Q: The target is the HicB-like antitoxin of toxin-antitoxin system domain-containing protein from Negativicutes.

Target sequence: MSKYAFPAIFRWDEEEQVYDVTFPDIENCFTAGENQPEALENAADALALILCDMEDEHAVIPLPAPLDTLSAGEKGFVSLVAADTDAYREIIERENNPIKYARKQAGLNIKMLAELLGAPYRTVQEWNAGRRLPPPWVQRLIVEKIEANA

Starting nanobody, numbered sequentially rather than by an antibody scheme: EVQLVESGGGLVQPGGSLRLSCAASGRTDSIKAMAWYRQAPGKGRELVAGIASRDRTIYADSVKGRFTISRDNAKNTLYLQMNSLRPEDTAVYYCAATQNFVGRDGHRYPDRFDYWGQGTLVTVSS

Folding the sequences together gives this model.
């Protein structure tokens, strides 16, 4: 299962002027946001992150509590937060190794990518493994080249 | 228990670079997130950069593009590479760690961090 929904409690912290976000069913997971949209976005991110770790560890994932049993105080709110661990793994892969992600989306193997770039096979092999990655501006140029030939 | 020891601080000219290290010892296998904070004289402690599970990183706006947080899990060491240093970067820099999973912006709340180092002074002056 890769899709989940868990309730989150968004409590307003008057001193810090943020929503403090916790999950009643998932101990040790917290985040925050300056306003409702940011807090909801950050909650979805935090939930997906910890669920990915629980899946990888083969931990038992709890059942979500009923919303009507929860309270967030006067200026807070309670909301269901959705997460898709498969989609999240893809987002992280794209962020951590844009070259590998772009290569896979274009249907190129490592040899084809090396030929496209005029780069040594071993160099591209290291990049694909997440090792010795070039600077971010070079990564953007490489991704642009890959996408132009897709 | 987790203990954190910072090193690498010192005096540097504007435009210079420093690399801070934070060695973690003890029950380090339970650490889920780490961060660098700093405190200038007369100011509150503020987030500089954080790193969480799956190498998710966050940076204060004032240091984006100039500072890089990283870690070496084999050595249980957190790093902060500081480039293009400015006088306003002068502060005591603290390493912090928690056993909690931390989402984006959660690093902004120092009371959520269980363990702290003693700090290392960085002075940027001509």
């Amino acid at each position: 299962m890769s899709k989940y929904a868990f309730p989150a409690i968004f409590r307003w912290d008057e001193e810090e002027q943020v929503y403090d976000v916790t999950f009643p069913d998932i101990e040790n997971c917290f985040t925050a946001g300056e306003n409702q949209p940011e807090a909801l976005e950050n909650a979805a991110d935090a939930l997906a992150l910890i669920l990915c770790d629980m899946e990888d560890e083969h931990a038992v994932i709890p059942l979500p509590a009923p919303l009507d049993t929860l309270s967030a105080g006067e200026k807070g709110f309670v909301s269901l937060v959705a997460a898709d661990t498969d989609a999240y793994r893809e987002i992280i892969e794209r962020e951590n190794n844009p070259i590998k992600y772009a290569r896979k989306q274009a249907g190129l193997n490592i040899k084809m990518l090396a030929e496209l770039l005029g780069a040594p096979y071993r160099t591209v092999q290291e990049w694909n493994a997440g090792r010795r990655l070039p600077p971010p501006w070079v990564q953007r140029l490489i991704v642009e080249k890959i996408e132009a030939n897709a | 228990e987790v203990q954190l020891v910072e090193s690498g601080g010192g005096l540097v000219q504007p435009g210079g670079s420093l690399r801070l290290s934070c060695a973690a010892s003890g029950r380090t296998d339970s650490i889920k997130a780490m961060a660098w904070y700093r405190q200038a004289p007369g100011k509150g402690r503020e987030l500089v950069a954080g790193i969480a599970s799956r190498d998710r990183t966050i940076y204060a706006d004032s240091v984006k593009g100039r500072f890089t947080i990283s870690r070496d899990n084999a050595k249980n060491t957190l790093y902060l590479q500081m480039n293009s240093l400015r006088p306003e970067d002068t502060a005591v820099y603290y390493c912090a760690a928690t056993q909690n999973f931390v989402g984006r912006d959660g690093h902004r709340y120092p009371d959520r961090f269980d363990y702290w180092g003693q700090g290392t002074l960085v002075t940027v002056s001509s």

A: All structures and binding effects here are computed, so they would need confirming by experiment.

Q: Is it true that F101G+G103P would leave binding unaffected?

A: No, binding is predicted to drop. Binder Phe101, in CDR3, forms backbone hydrogen bonds with target Asn28 and Phe30 and rests against Ile50 and Asp53. Binder Gly103 only grazes the target. The variant has no reliable pose, and either losing the ring or stiffening the loop could be responsible.

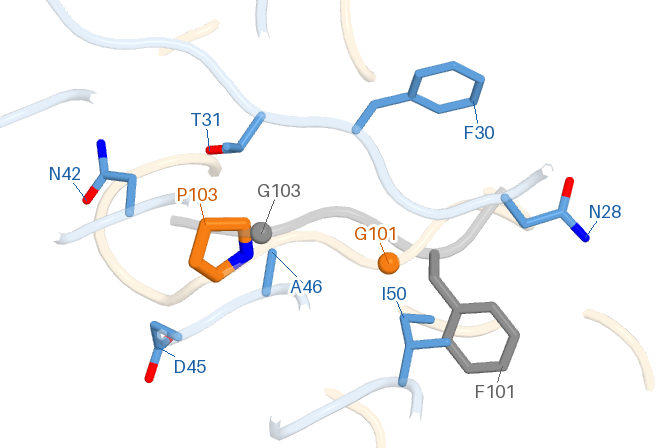
F101G+G103P near target Asn28, Phe30 and Ile50, with old side chains gray, new ones orange and target residues blue. The close-ups each come from a single predicted structure, whose polar contacts are dashed; the text goes by what most predictions agree on, which may be fewer bonds.

Q: How does binding shift, if at all, with R54G+R108E?

A: It is predicted to shift downward. Binder Arg54, in CDR2, forms salt bridges with target Asp53 and Asp56, while binder Arg108 skims target Glu34 and Glu38. Both mutations remove positive charge near acidic residues, a plausible cost, though the resulting contacts are uncertain.

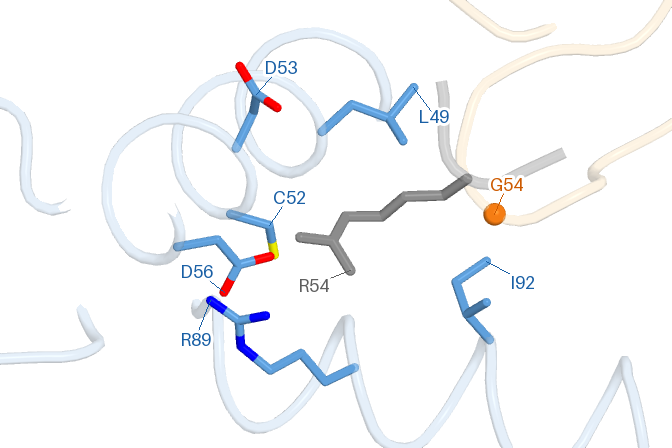
R54G beside target Leu49, Cys52, Asp53 and Asp56.

Q: Rank N100P against the working design: which binds more strongly?

A: The working design, still the starting sequence, is predicted to be stronger. Binder Asn100 lies against target Asn28 and Phe30. The variant cannot be placed confidently, but proline may distort the backbone pairing of neighbouring binder Phe101.

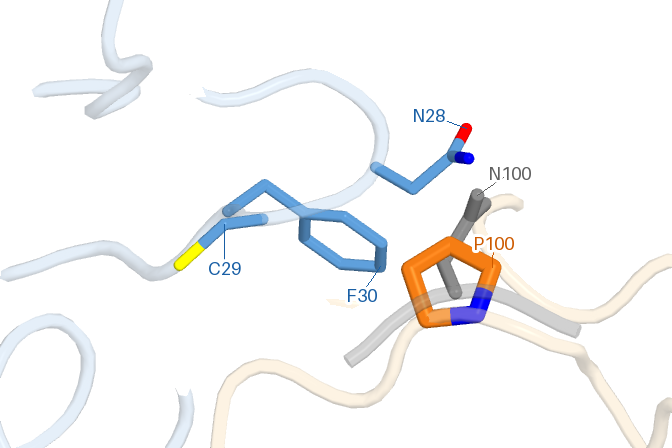
N100P laid onto the earlier pose, with target Asn28, Cys29 and Phe30.

Q: Would N100K hurt binding?

A: No, no real effect is expected. Lysine keeps the contacts with target Asn28 and Phe30, suggesting that asparagine itself is not essential. The working design retains Asn100.

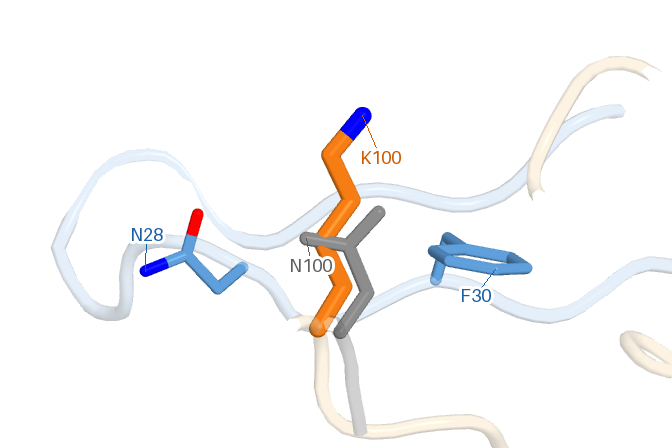
N100K beside target Asn28 and Phe30.

Q: Would R54K+F101P leave binding unchanged?

A: No, predicted binding falls, with no dependable pose. Lysine keeps the charge of binder Arg54 but may not reproduce its hydrogen bond to the target Cys52 backbone. Proline removes both the aromatic ring and the backbone NH of binder Phe101. Either change could matter.

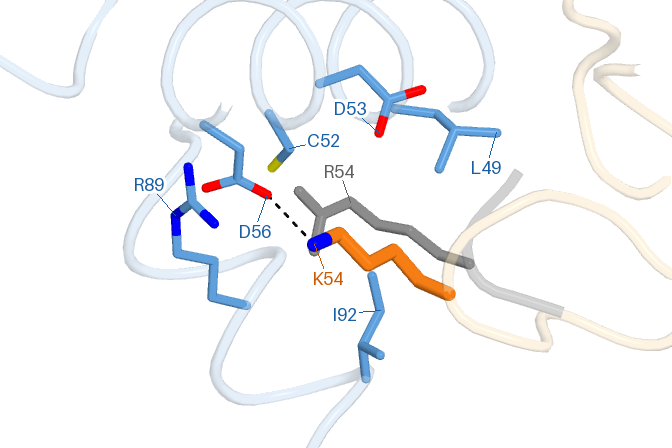
R54K near target Cys52, Asp53 and Asp56.

Q: Can you tell me how binding shifts with G103K+R112K?

A: Downward, by prediction. Binder Gly103 sits by target Phe30, Thr31 and Ala46, where lysine may not fit. Binder Arg112 pairs with target Asp20 and leans on Phe30. The new pose is too uncertain to show what survives.

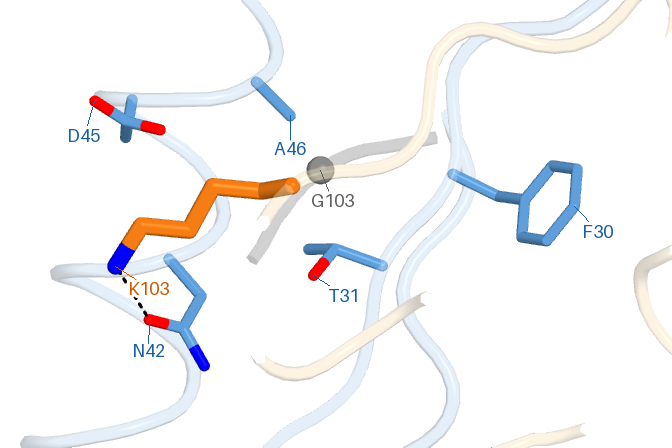
G103K near target Phe30, Thr31 and Ala46.

Q: Which binds more strongly, S53D+R108G or the working design?

A: The working design is expected to. Binder Ser53 touches target Leu49 and hydrogen-bonds to target Asp53, so the mutation could set two negative charges against each other. Binder Arg108 is lost too, and no clear pose separates the effects.

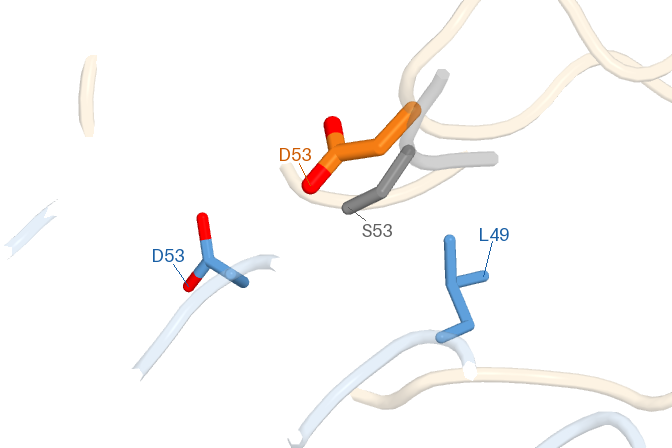
Binder mutation S53D beside target Leu49 and Asp53.

Q: Would G106L hurt how the binder sticks?

A: No, predicted binding stays about the same. Binder Gly106 brushes target Phe30 and Thr31, and leucine merely brushes Phe30, adding little hydrophobic contact. The working design keeps glycine.

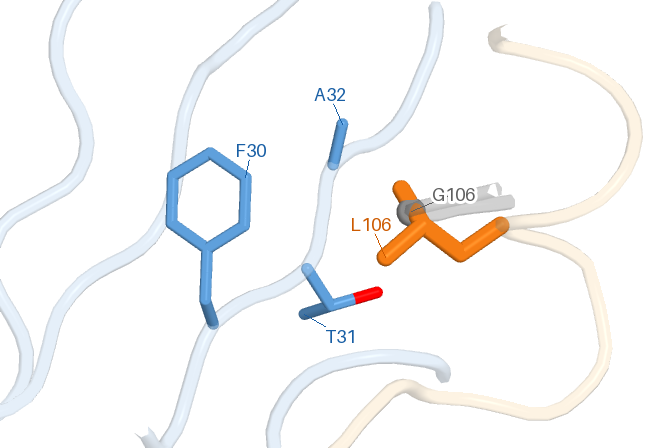
G106L near target Phe30, Thr31 and Ala32.

Q: Is it true that Y109M would make no difference?

A: No, binding is predicted to rise, and this becomes the working design. Binder Tyr109 lies on target Val18 and Ala32, whereas flexible methionine reaches target Asp13 and Asp20. Binder Phe101 gains contact with target Cys29, and binder Arg104 with target Asn42 and Asp45, although binder Arg54 stops packing against target Cys52. The benefit may come from CDR3 settling differently.

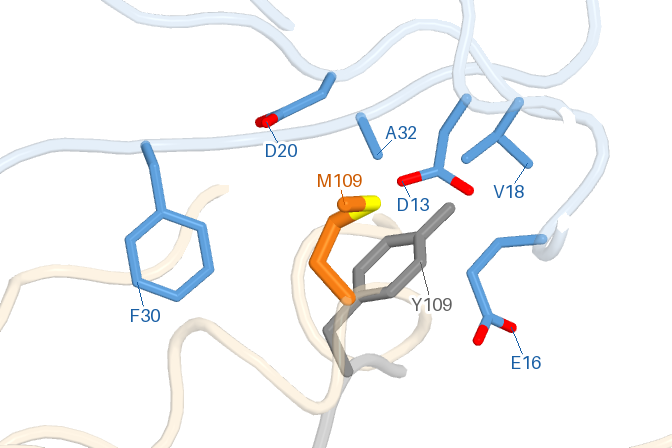
Y109M among target Asp13, Val18, Asp20 and Ala32.

Q: Which way, if any, does G106W move binding?

A: Computed binding moves downward. Binder Gly106 lightly touches target Phe30, Thr31 and Ala32, but tryptophan finds no lasting contact. Binder Val102 loses its packing with target Phe30, and binder Arg104 its backbone hydrogen bonds to target Thr31 and Asn42. The bulky ring may displace the loop, outweighing new salt bridges elsewhere.

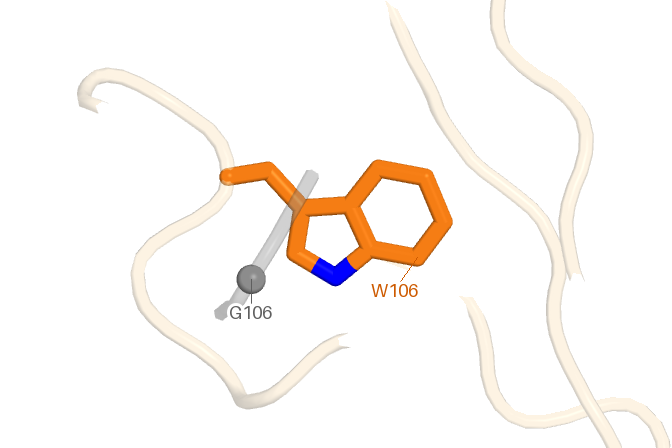
G106W with the old binder laid onto the new pose and no target residue near enough to draw.

Q: How does D105V+P110K rank against the working design?

A: The working design is predicted to be far stronger. Binder Asp105 hydrogen-bonds to target Asn42, despite the like charge of target Glu38 nearby, and binder Pro110 meets target Glu16. Valine's side chain cannot make that bond, and losing proline may loosen the loop, but no reliable pose confirms either explanation.

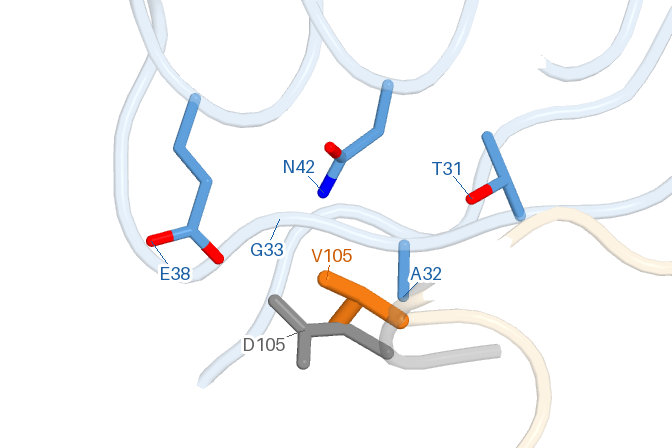
D105V near target Glu38 and Asn42.

Q: Would R108F+M109Y hurt binding?

A: Yes, it's predicted to hurt badly. Binder Arg108 now forms a salt bridge with target Glu34, which phenylalanine cannot do. The variant also gives up binder Met109, which touches target Asp13 and Asp20. Its pose is unresolved, and neither mutation can be singled out.

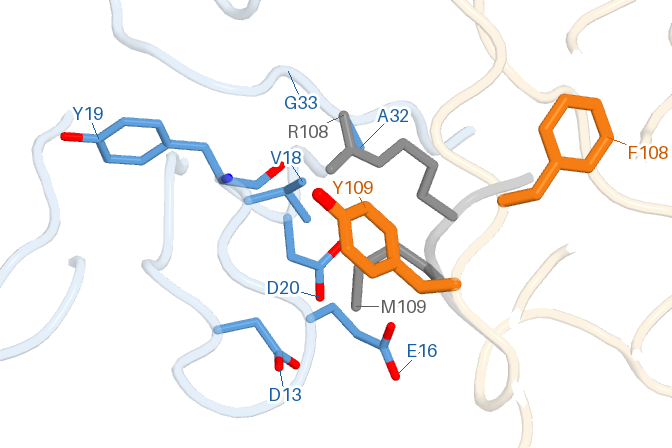
R108F+M109Y laid onto the earlier pose, with target Asp13, Val18 and Asp20.

Q: Would binding be unaffected by G103I+R112E?

A: No, a large drop is predicted, without a trustworthy pose. Binder Gly103 now pairs its backbone with target Phe30, which branched isoleucine could disrupt. Glutamate in place of binder Arg112 could turn attraction to target Asp20 into repulsion.

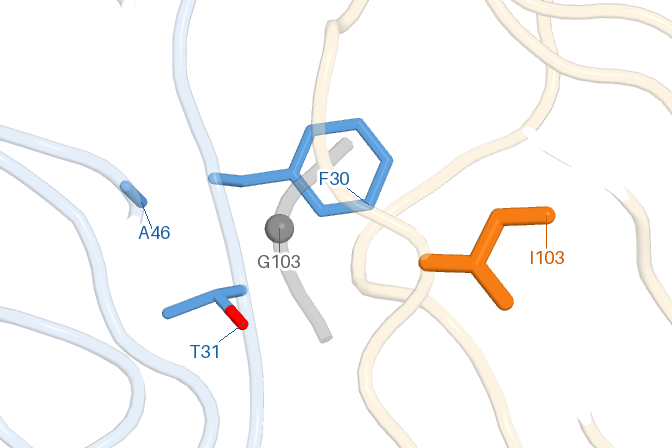
G103I laid onto the earlier pose, with target Phe30, Thr31 and Ala46.

Q: How does binding shift, if at all, with D55G+F101Y?

A: It is predicted to shift upward, and both mutations join the working design. Binder Tyr101 keeps phenylalanine's backbone bonds and its packing with target Cys29, Leu49 and Ile50, while adding a hydrogen bond to target Asp53. A hydroxyl-bearing ring seems suited to this hydrophobic patch with an acidic edge. Binder position 55 makes no stable contact before or after, but removing its negative charge might also help.

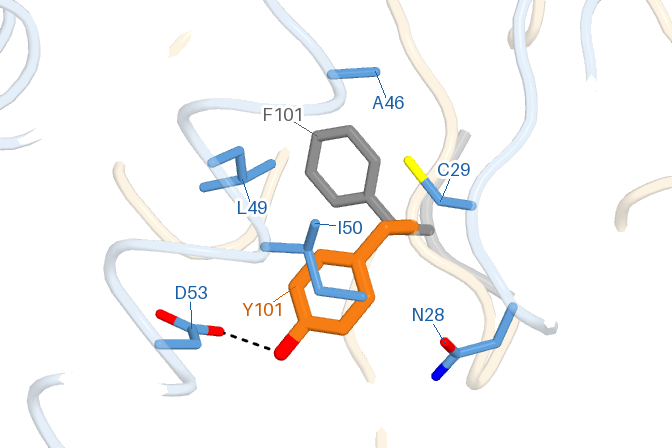
F101Y among target Cys29, Leu49, Ile50 and Asp53.

Q: Rank M109Y+R112L against the working design.

A: The variant appears stronger in the predictions and becomes the working design. Binder Met109 by now touches only target Ala32. Tyrosine covers target Val18, Ala32 and Gly33 and hydrogen-bonds to Glu38 and the Glu34 backbone. Binder Leu112 gives up arginine's contacts with target Asp20 and Phe30 to sit against Thr31. Binder Arg56 also gains a hydrogen bond to target Tyr88. Together these gains seem to outweigh the lost salt bridge.

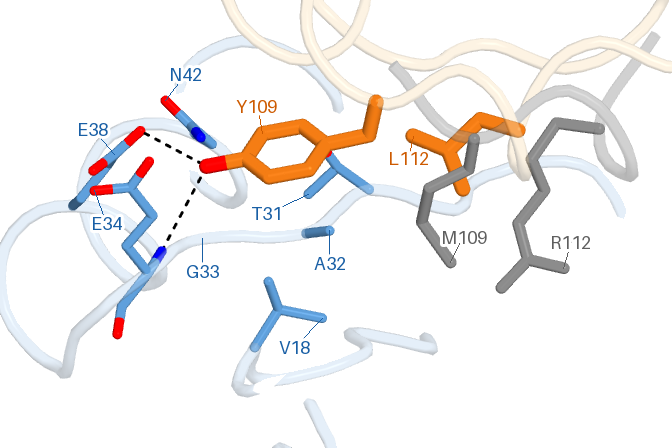
M109Y+R112L near target Val18, Thr31, Ala32, Glu34 and Glu38.

Q: Would R56Y+R108Y hurt how the binder sticks?

A: Yes, a large loss is expected. Binder Arg56 forms salt bridges with target Asp45 and Glu95, which neutral tyrosine cannot replace. Binder Arg108 has no persistent contact here, making R56Y the likelier cause, but the mutations come together and the pose is uncertain.

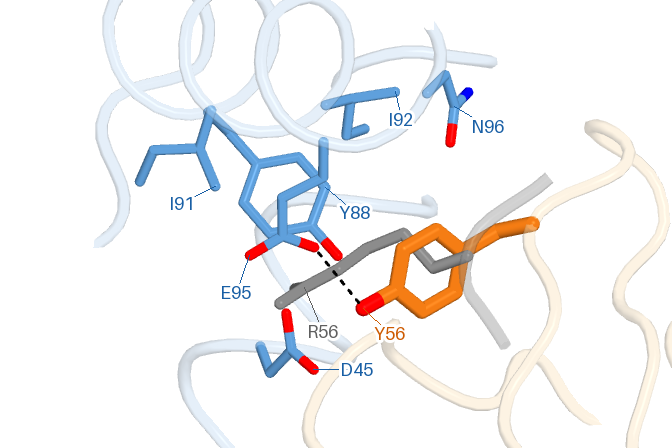
R56Y near target Asp45, Tyr88, Ile92 and Glu95.

Q: Is it true that Y101L would leave binding unaffected?

A: No, predicted binding drops sharply. Binder Leu101 keeps the backbone bonds and touches target Ala46, Leu49 and Ile50. It loses tyrosine's packing with target Asn28, Cys29 and Asp53, along with the Asp53 hydrogen bond. Binder Asp111 also approaches the like charge of target Asp13. Hydrophobicity alone apparently cannot replace the ring and hydroxyl, so tyrosine stays.

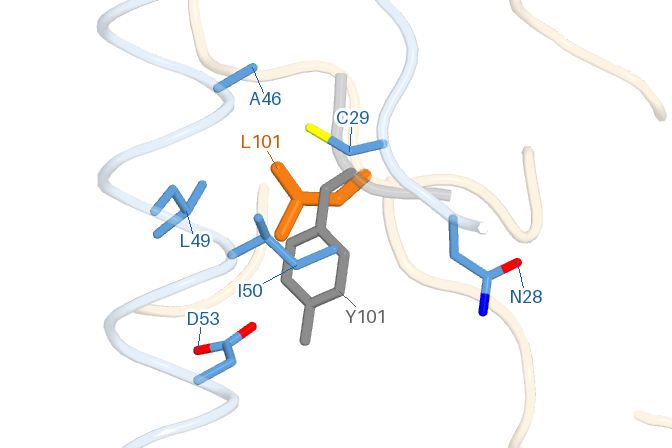
Y101L among target Asn28, Cys29, Leu49, Ile50 and Asp53.

Q: Which design is best overall?

A: The one carrying D55G+F101Y+R112L, with binder position 109 back at tyrosine. It has a confidently modelled interface and is predicted to bind far better than the start.

Its sequence: EVQLVESGGGLVQPGGSLRLSCAASGRTDSIKAMAWYRQAPGKGRELVAGIASRGRTIYADSVKGRFTISRDNAKNTLYLQMNSLRPEDTAVYYCAATQNYVGRDGHRYPDLFDYWGQGTLVTVSS

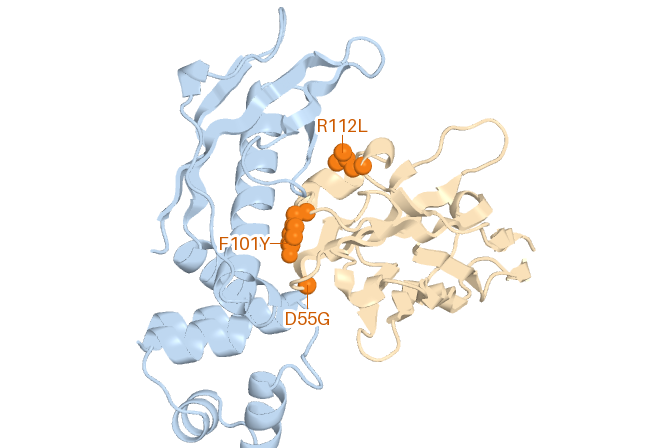
The final complex, with the target pale blue, the binder pale orange and side chains differing from the start as orange spheres.

Q: What does this target want from a binder?

A: The predictions favor a CDR3 whose backbone pairs with target Asn28 and Phe30, with binder Tyr101 spanning target Leu49 and Ile50 to reach Asp53. In CDR2, they favor binder Arg54 facing target Asp53 and Asp56, and binder Arg56 facing target Asp45 and Glu95. Binder position 109 depends on context: methionine is preferred in the starting design, while tyrosine does well later alongside Leu112.

They disfavor proline at binder position 100, leucine at 101 and tryptophan at 106. Paired mutations also argue, less directly, against replacing binder Gly103, removing the arginines at 54 and 56, or placing new acidic side chains opposite the target's own.